Nanobody design against bacterial D-aminoacyl-tRNA deacylase

The starting design is a 125-residue nanobody modelled against bacterial D-aminoacyl-tRNA deacylase, an enzyme that removes D-amino acids from tRNA. All structures and binding outcomes here come from computation, and none has been measured.

Target sequence: MRAFVQRVTQASVAVAKEDYERSIEQGFLIFFGVSAFDTEEDYQFILRKIKSLRIFSDEDGKMNLSLKQVNGEILLVSQFTLYGSVKNNNRPSFTNSANPTMATMYYERLISDLSLDYTVKTGIFGADMKVSLLNDGPVSILIDSKEA

Starting nanobody: QVQLVESGGGSVQAGGSLRLSCAASGSTFSFYFWGWFRQAPGKEREGVAALVTYGGRTYYADSVKGRFTVSLDNAKNTVYLQMNSLKPEDTALYYCAAREGDTPKNKKGAGPYYWGQGTQVTVSA

A model of the two together, with the target as the first chain:
Amino acid sequence: MRAFVQRVTQASVAVAKEDYERSIEQGFLIFFGVSAFDTEEDYQFILRKIKSLRIFSDEDGKMNLSLKQVNGEILLVSQFTLYGSVKNNNRPSFTNSANPTMATMYYERLISDLSLDYTVKTGIFGADMKVSLLNDGPVSILIDSKEA
Amino acid sequence: QVQLVESGGGSVQAGGSLRLSCAASGSTFSFYFWGWFRQAPGKEREGVAALVTYGGRTYYADSVKGRFTVSLDNAKNTVYLQMNSLKPEDTALYYCAAREGDTPKNKKGAGPYYWGQGTQVTVSA
Repeated sequence: MRAFVQRVTQASVAVAKEDYERSIEQGFLIFFGVSAFDTEEDYQFILRKIKSLRIFSDEDGKMNLSLKQVNGEILLVSQFTLYGSVKNNNRPSFTNSANPTMATMYYERLISDLSLDYTVKTGIFGADMKVSLLNDGPVSILIDSKEA
Repeated sequence: QVQLVESGGGSVQAGGSLRLSCAASGSTFSFYFWGWFRQAPGKEREGVAALVTYGGRTYYADSVKGRFTVSLDNAKNTVYLQMNSLKPEDTALYYCAAREGDTPKNKKGAGPYYWGQGTQVTVSA
């Protein structure tokens, strides 16, 4: 299971066909992807790491503060292309990505579990989304439950 | 307090049909996601069908695709699962789930996720 986390001063998602827009200020833009082989253990790892990740600068400029400590928001966007492989071809293969029902199940669950402690804004699963952000740093962290 | 109540489970022979219902009560909010899940004895719970309310997008597990159809009656806050051409392998406890959405003006973000208690489906050979 993968969460690609970017530290942002602002981020937004828009789906023009649905007249849908959501935005955050300071916080995380998270691209979330599910593999065909993910389990409850993979999910709990991703959830725990998002909640405990320390990538906001303290008074000394060191990445010691968590999202909670800065009252940051989450923009959580489903992204099956995190499992895109170009190993064999220039066109990505997605054979290791979960089926859409499995992917929506974990995505919706992650929204709910994070919403207990954070403000969570979302995209629309399966839509063509326009995502904008200001990466602050830059800081980008790939959390991969299979590489732990 | 939101409650999800499944109904329409029962026993049928292979090749038969059932229609499950899941009614939400106690909510003044719109649901942005509805899902049907199932758990057979000794197996993990699996997603069967999903409905994303924005754009009316539906998704199915490969094992049920073409046989099952999810639909929503927004006025009744009720999701349905039409199950056709049932197989013994479809025998399970079926759960519905739903998540409350946010609004463009709501700074609180996404709402909580709710589960029903489940309804039994049994398919005889």

Numbering runs sequentially along each chain and follows no antibody scheme. The binder's Phe33 (CDR1) and Phe37 (framework) rest on the target helix carrying Thr104, Met105 and Glu108. In CDR2, Tyr54 lies against target Tyr20 and Ile124, Arg57 pairs with target Glu18, and Tyr59 covers target Pro100 and Phe125. In CDR3, Arg99 and Asp102 form salt bridges with target Glu108 and Arg22 respectively, while Tyr113 meets target Ser112. This design is the first lead. Edits always refer to binder residues.

1. Ala110 to Leu and Pro112 to Gly, both in CDR3, are predicted to be harmless, with no real gain. Ala110 has a backbone hydrogen bond to target Val120, whereas Leu110 only grazes target Ser115. Position 112 remains marginal. The pose shifts, and new contacts, including a bond from binder Gly111 to target Ser112, may offset the losses. The lead is unchanged.

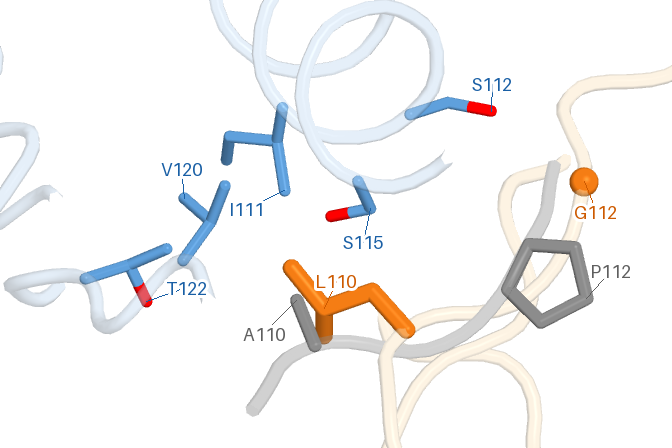
Ala110 to Leu and Pro112 to Gly near target Ser112, Ser115 and Val120, with old side chains gray, new ones orange and target residues blue. In every panel, a dashed line is a polar contact in that particular model; only those that persist from model to model count as bonds in the text.

2. Val52 to Ile in CDR2, with Asn106 to Gly in CDR3, is predicted to strengthen binding. Valine scarcely reaches target Phe125, while isoleucine, one carbon larger, sits against its ring. Gly106 bonds through its backbone to target Lys121, where asparagine has no lasting contact, and binder Asp102 and Thr103 also engage that lysine. Better hydrophobic filling and a more pliable loop could both contribute. This candidate becomes the current lead.

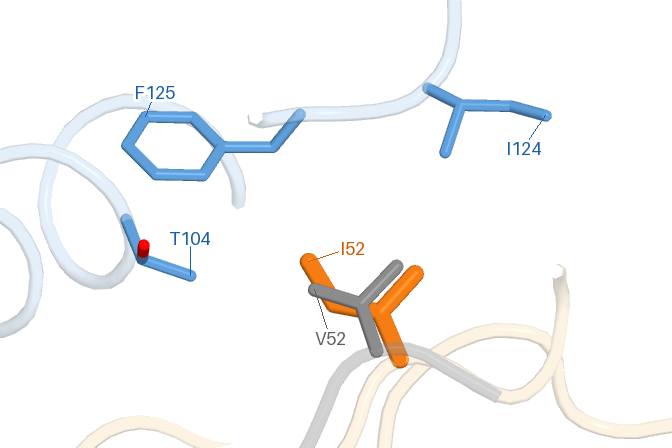
Val52 to Ile beside target Thr104, Ile124 and Phe125.

3. Tyr54 to Asn and Tyr59 to Phe, both in CDR2, are predicted to be very harmful. The candidate has no reliable placement on the target. In the current lead, Tyr54 covers target Tyr20 and Ile124, a greasy surface that small, polar asparagine probably suits poorly. Phe59 keeps the ring that meets target Pro100 and Phe125 but loses its hydroxyl. Neither edit is kept.

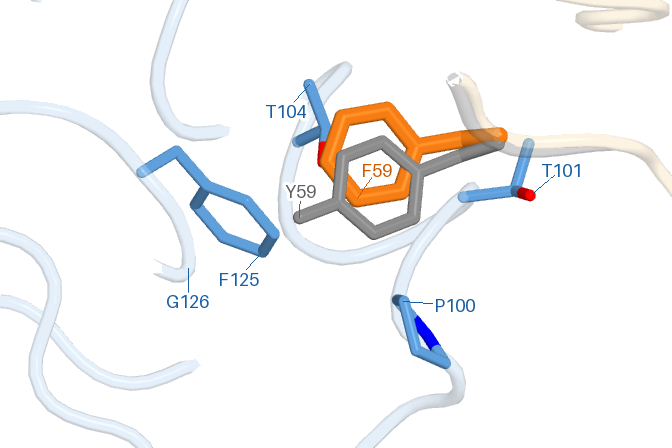
Tyr59 to Phe, laid onto the lead's pose, near target Pro100, Thr101 and Phe125.

4. With Arg99 to Pro and Lys107 to Asp in CDR3, predicted binding weakens sharply. No dependable pose emerges. Arg99 pairs with target Glu108 and leans on target Ile111, and proline offers neither its charge nor its reach. Lys107 is only a fringe contact, so the arginine is the likelier loss. The current lead stands.

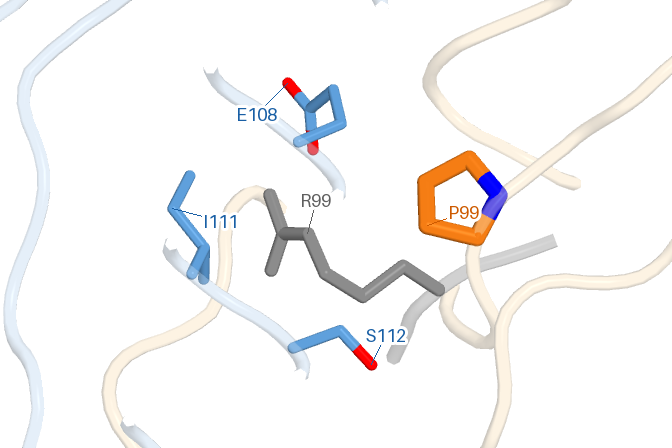
Arg99 to Pro beside target Glu108, Ile111 and Ser112.

5. Thr28 to Asp and Phe31 to Tyr, in CDR1, are predicted to be helpful. Neither position holds a stable target contact before or after. Elsewhere, binder Tyr59 gains contact with target Thr104 and the Asp102 backbone bonds to target Arg22, while binder Phe33 loses some helix packing. The contacts do not explain the gain, which may be indirect. Both edits enter the current lead.

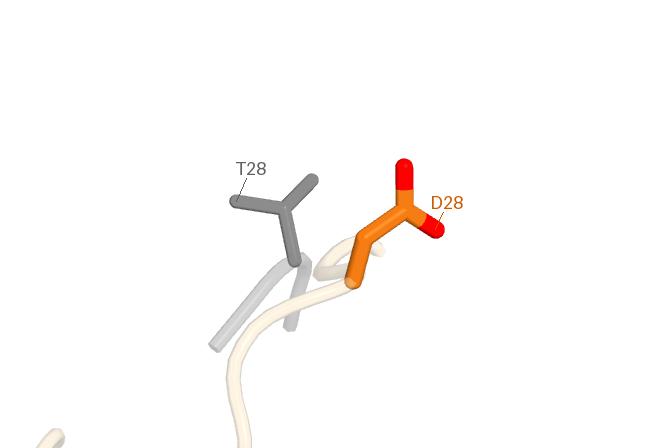
Thr28 to Asp, with no target residue close enough to be drawn.

6. Glu100 to Pro and Tyr113 to Leu, in CDR3, leave predicted binding about level. Position 100 stays clear of the target. Tyr113 lies along target Glu108, Arg109 and Ser112 and bonds to the Arg109 backbone, whereas leucine retains only the backbone bond to Ser112. Either the ring adds little, or new contacts from binder Tyr32 to target Gly123 through Phe125 compensate. The edits are not carried forward.

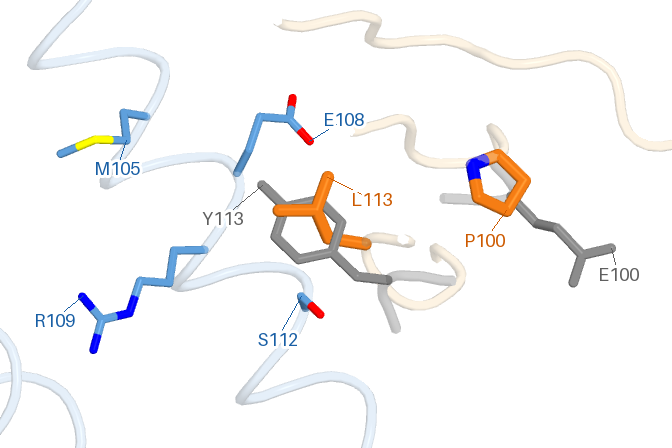
Tyr113 to Leu and Glu100 to Pro near target Glu108, Arg109 and Ser112.

7. Asp102 to Ile and Pro104 to Phe, in CDR3, are predicted to weaken binding greatly. Asp102 forms a salt bridge with target Arg22 and hydrogen bonds with target Thr122. Isoleucine's side chain can do neither and merely brushes the target strand. Phe104 also loses proline's contact with Arg22. This polar patch seems a poor place for large hydrophobic groups, and the current lead stays.

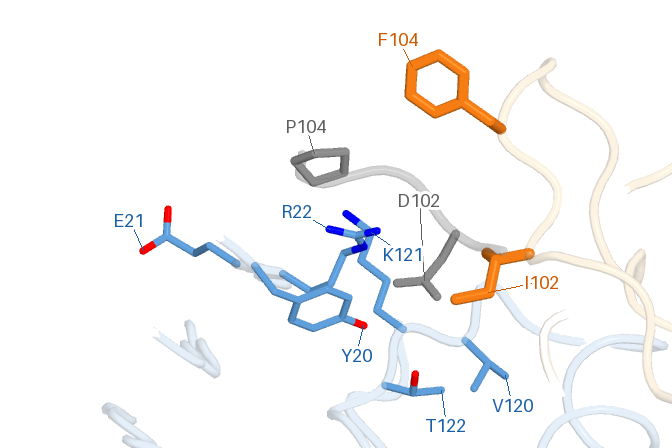
Asp102 to Ile and Pro104 to Phe near target Arg22, Lys121 and Thr122.

8. For Ala50 to Ser and Ile52 to Phe, in CDR2, the prediction is a steep loss of binding. The binder cannot be placed with confidence. Ile52 already reaches target Phe125, so a rigid ring may overfill the space. Serine meanwhile adds polarity at the edge of target Thr104 and Met105. Both edits are dropped.

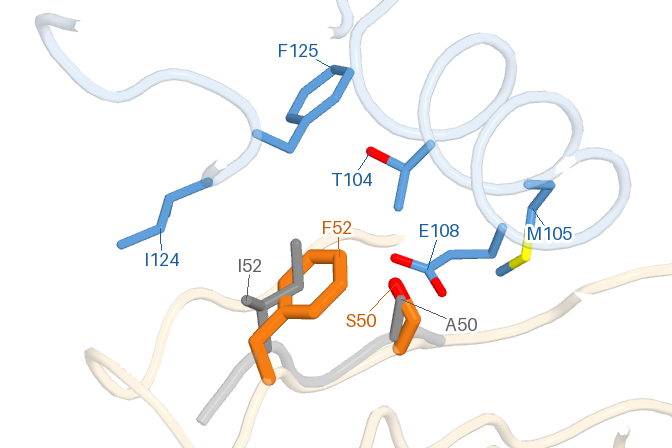
Ile52 to Phe and Ala50 to Ser near target Thr104, Met105 and Phe125.

9. Arg57 to Ser in CDR2 and Thr103 to Glu in CDR3 are predicted to be harmful. Arginine spans target Glu18 and Ala127, and serine is apparently too short for either. Glu103 keeps the backbone bond to target Lys121 but loses the one to target Arg22. A new salt bridge from binder Asp102 to Lys121 evidently does not make up the difference. The current lead holds.

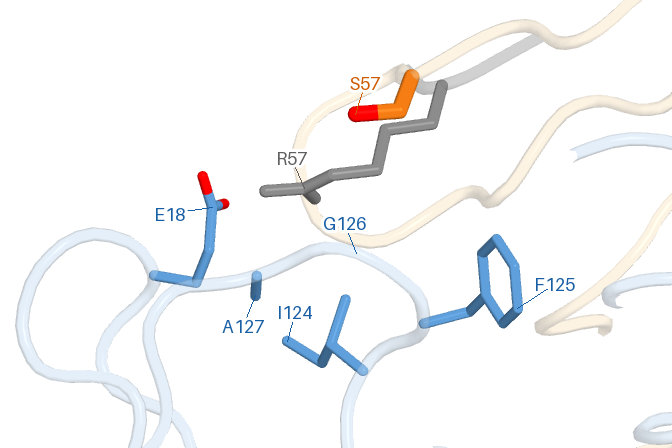
Arg57 to Ser near target Glu18, Gly126 and Ala127.

10. Arg57 to Lys, Tyr59 to Glu, Pro104 to Leu and Tyr113 to Asn are together predicted to be very harmful. They leave no credible pose. Glutamate puts a charge where a ring covers target Pro100 and Phe125, a plausible cause. The other edits alter contacts with target Glu18, Arg22 and the Glu108 helix, so none can be singled out. None is retained.

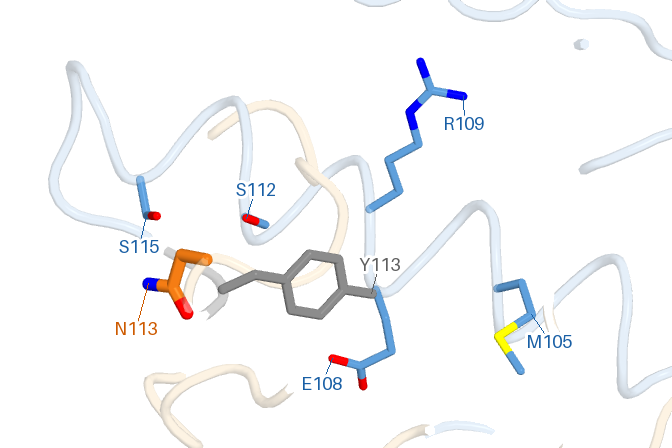
Tyr113 to Asn, laid onto the lead's pose, near target Glu108, Arg109 and Ser112.

11. Tyr59 to Trp in CDR2, with Arg99 to Pro in CDR3, is predicted to weaken binding severely. The binder adopts a different pose. Trp59 meets target Asn99, Pro100 and Thr101 but leaves target Phe125, and binder Pro99 touches target Glu108 with no salt bridge. Proline here again accompanies a large loss, though tryptophan's bulk may contribute. The current lead remains.

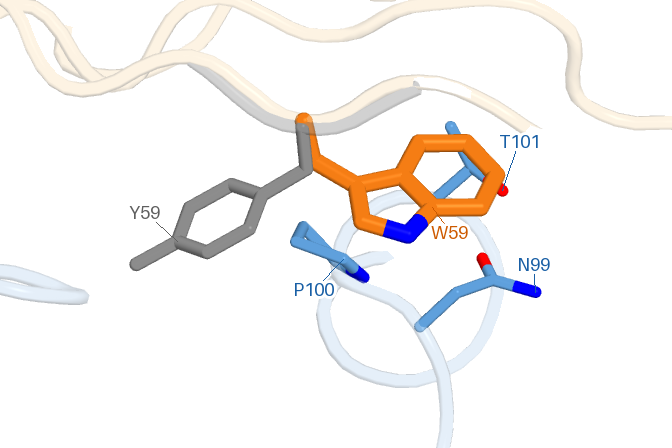
Tyr59 to Trp near target Asn99, Pro100 and Thr101, with the old binder laid onto the new pose.

12. Gly55 to Arg, Tyr59 to Phe, Pro112 to Thr and Tyr113 to Leu give weaker predicted binding. Arg55 takes over the salt bridge to target Glu18 from binder Arg57, but sits near the like charge of target Lys17. Thr112 gives up proline's contact with target Leu116, and Leu113 keeps its backbone bond to target Ser112. Phe59 still covers target Pro100 and Phe125, hinting that Asn54 is the larger problem in candidate 3. These edits are set aside.

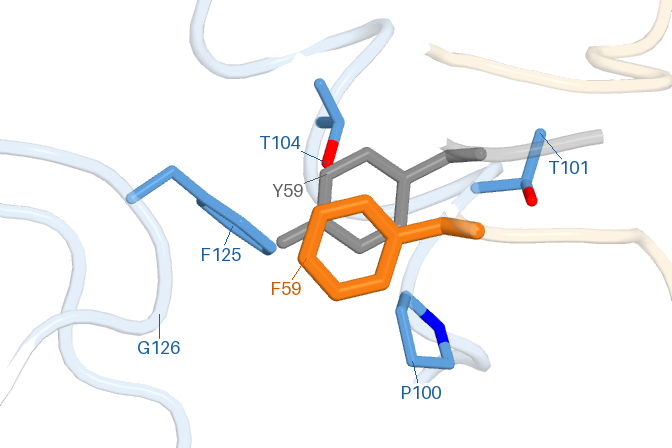
Tyr59 to Phe near target Pro100, Thr104 and Phe125.

13. Arg57 to Ile in CDR2 and Gly109 to Ala in CDR3 are predicted to be strongly harmful. The binding position becomes uncertain. Isoleucine lacks the long, polar reach of arginine toward target Glu18 and Ala127. Alanine may crowd or stiffen the loop where it skirts target Thr119 and Val120. The lead does not change.

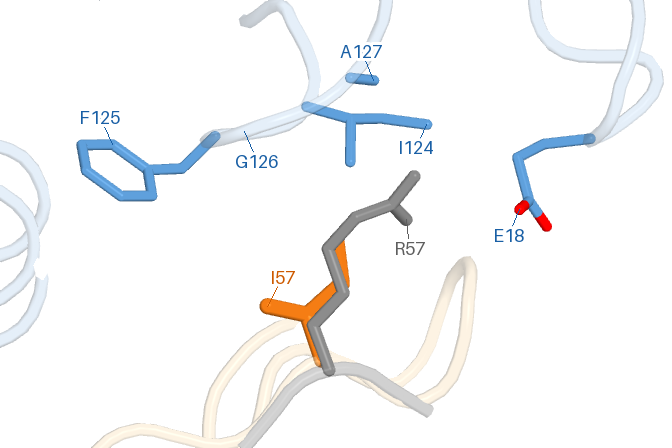
Arg57 to Ile, laid onto the lead's pose, near target Glu18, Gly126 and Ala127.

14. Arg99 to Asn, Gly106 to Ala, Pro112 to His and Tyr113 to Lys, all in CDR3, are predicted to weaken binding drastically. No trustworthy pose results. Asparagine cannot form a salt bridge with target Glu108, and lysine brings positive charge toward target Arg109. The other edits may disturb contacts with target Lys121 and Leu116. All are discarded.

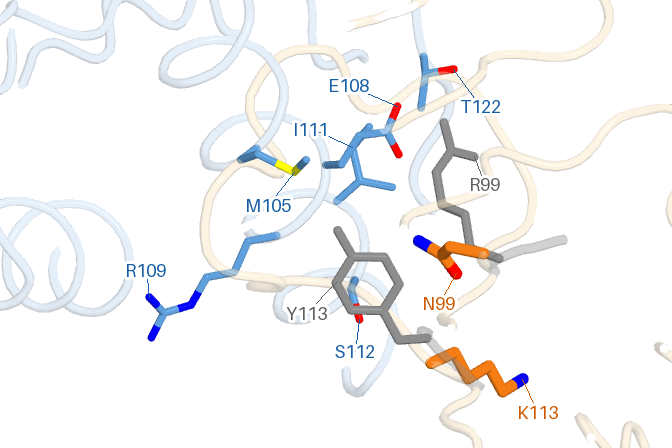
Tyr113 to Lys and Arg99 to Asn, laid onto the lead's pose, near target Glu108, Arg109 and Ile111.

15. With Arg57 to His in CDR2 and Pro112 to Trp in CDR3, predicted binding falls a long way. The model finds no convincing placement. Histidine is shorter than arginine and mostly neutral, making it a doubtful substitute beside target Glu18 and Ala127. Tryptophan may be too large where proline nestles against target Leu116. The current lead is kept.

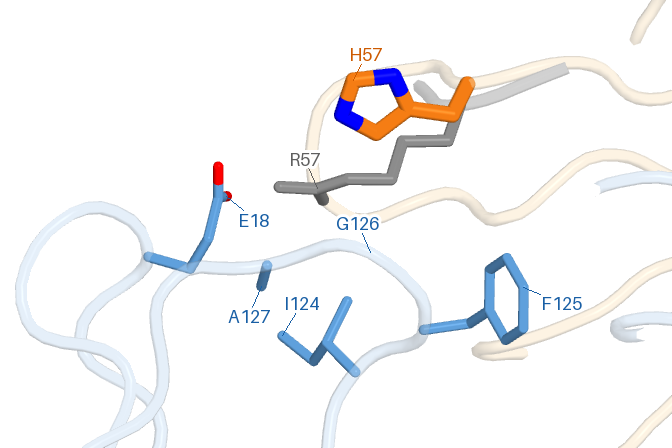
Arg57 to His near target Glu18, Gly126 and Ala127.

16. Tyr54 to Ile, Glu100 to Pro, Lys108 to Gly and Tyr113 to Leu are predicted to strengthen binding. Ile54 preserves the contacts with target Glu18, Tyr20 and Ile124, so this patch seems not to need a ring. Gly108 only skims target Thr119 and Lys121, but removes a positive charge near the latter. Binder Arg57 trades its Glu18 salt bridge for a bond to the target Gly126 backbone. The edits at 100 and 113 are neutral as a pair in candidate 6, which points tentatively to Ile54 or Gly108. All four pass into the current lead.

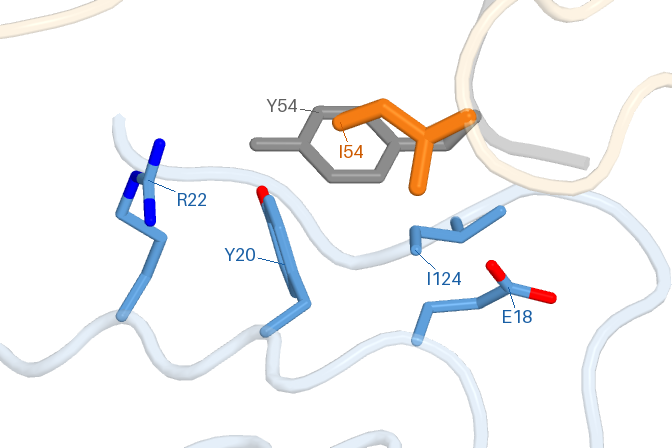
Tyr54 to Ile beside target Glu18, Tyr20 and Ile124.

17. Ile54 to Met in CDR2 and Gly111 to Ser in CDR3 are predicted to be harmful. Methionine still meets target Tyr20 and Ile124 but loses contact with target Glu18, and its flexible chain may fit less snugly. Ser111 remains marginal beside target Ile111 and Ser115, while binder Arg99 loses packing against target Glu108. Neither edit is adopted.

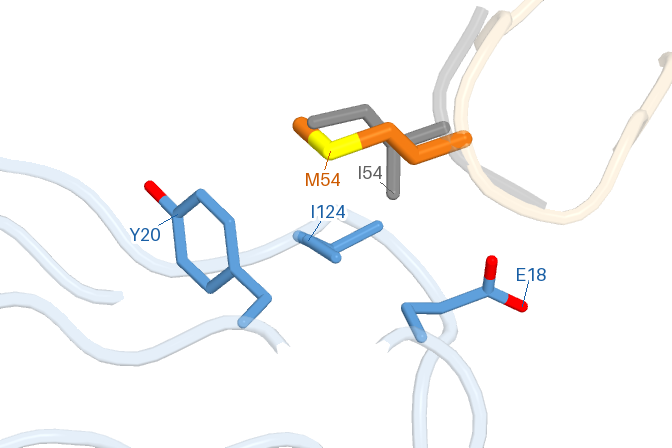
Ile54 to Met beside target Glu18, Tyr20 and Ile124.

18. Ile52 to Asn in CDR2 and Gly108 to Lys in CDR3 are predicted to weaken binding. Polar asparagine hardly reaches target Phe125, where isoleucine makes close hydrophobic contact. The restored lysine only brushes target Thr119, though its charge may also count against it. The current lead stays.

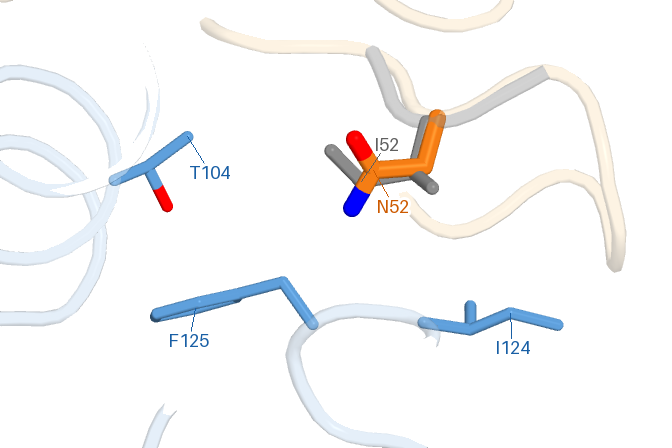
Ile52 to Asn near target Thr104, Ile124 and Phe125.

Candidate 16 is the best design overall, with a confidently modelled interface and far stronger predicted binding than the start. It carries Asp28, Tyr31, Ile52, Ile54, Pro100, Gly106, Gly108 and Leu113.

Final nanobody: QVQLVESGGGSVQAGGSLRLSCAASGSDFSYYFWGWFRQAPGKEREGVAALITIGGRTYYADSVKGRFTVSLDNAKNTVYLQMNSLKPEDTALYYCAARPGDTPKGKGGAGPLYWGQGTQVTVSA

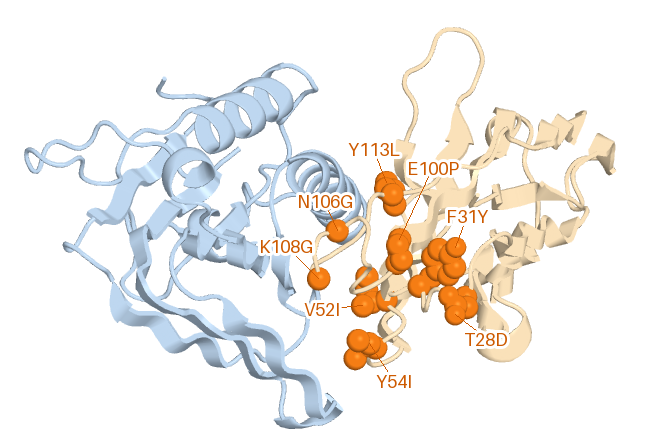
The final complex, with the target pale blue, the binder pale orange and the side chains that differ from the start as orange spheres.

The predictions favor hydrophobic cover from CDR2, flanked by charged anchors from CDR3, although edits always come in groups and single-position preferences are inferred. Target Phe125 suits a medium, branched side chain at binder position 52, as do target Tyr20 and Ile124 at position 54. Tyr59 supplies a ring over target Pro100 and Phe125, while binder Phe33 and Phe37 cover the neighboring helix.

The favored anchors are binder Arg99 against target Glu108 and binder Asp102 against target Arg22. Every candidate replacing binder Arg57 also fares worse, though its value may lie in reaching target Gly126 and Ala127, since the best design lacks its salt bridge. Glycines at binder positions 106 and 108 accompany predicted gains, and position 113 tolerates leucine. The predictions argue against polar residues at binder positions 52, 54 and 59, large rings at 52, 104 and 112, and removing the charge at 99 or 102.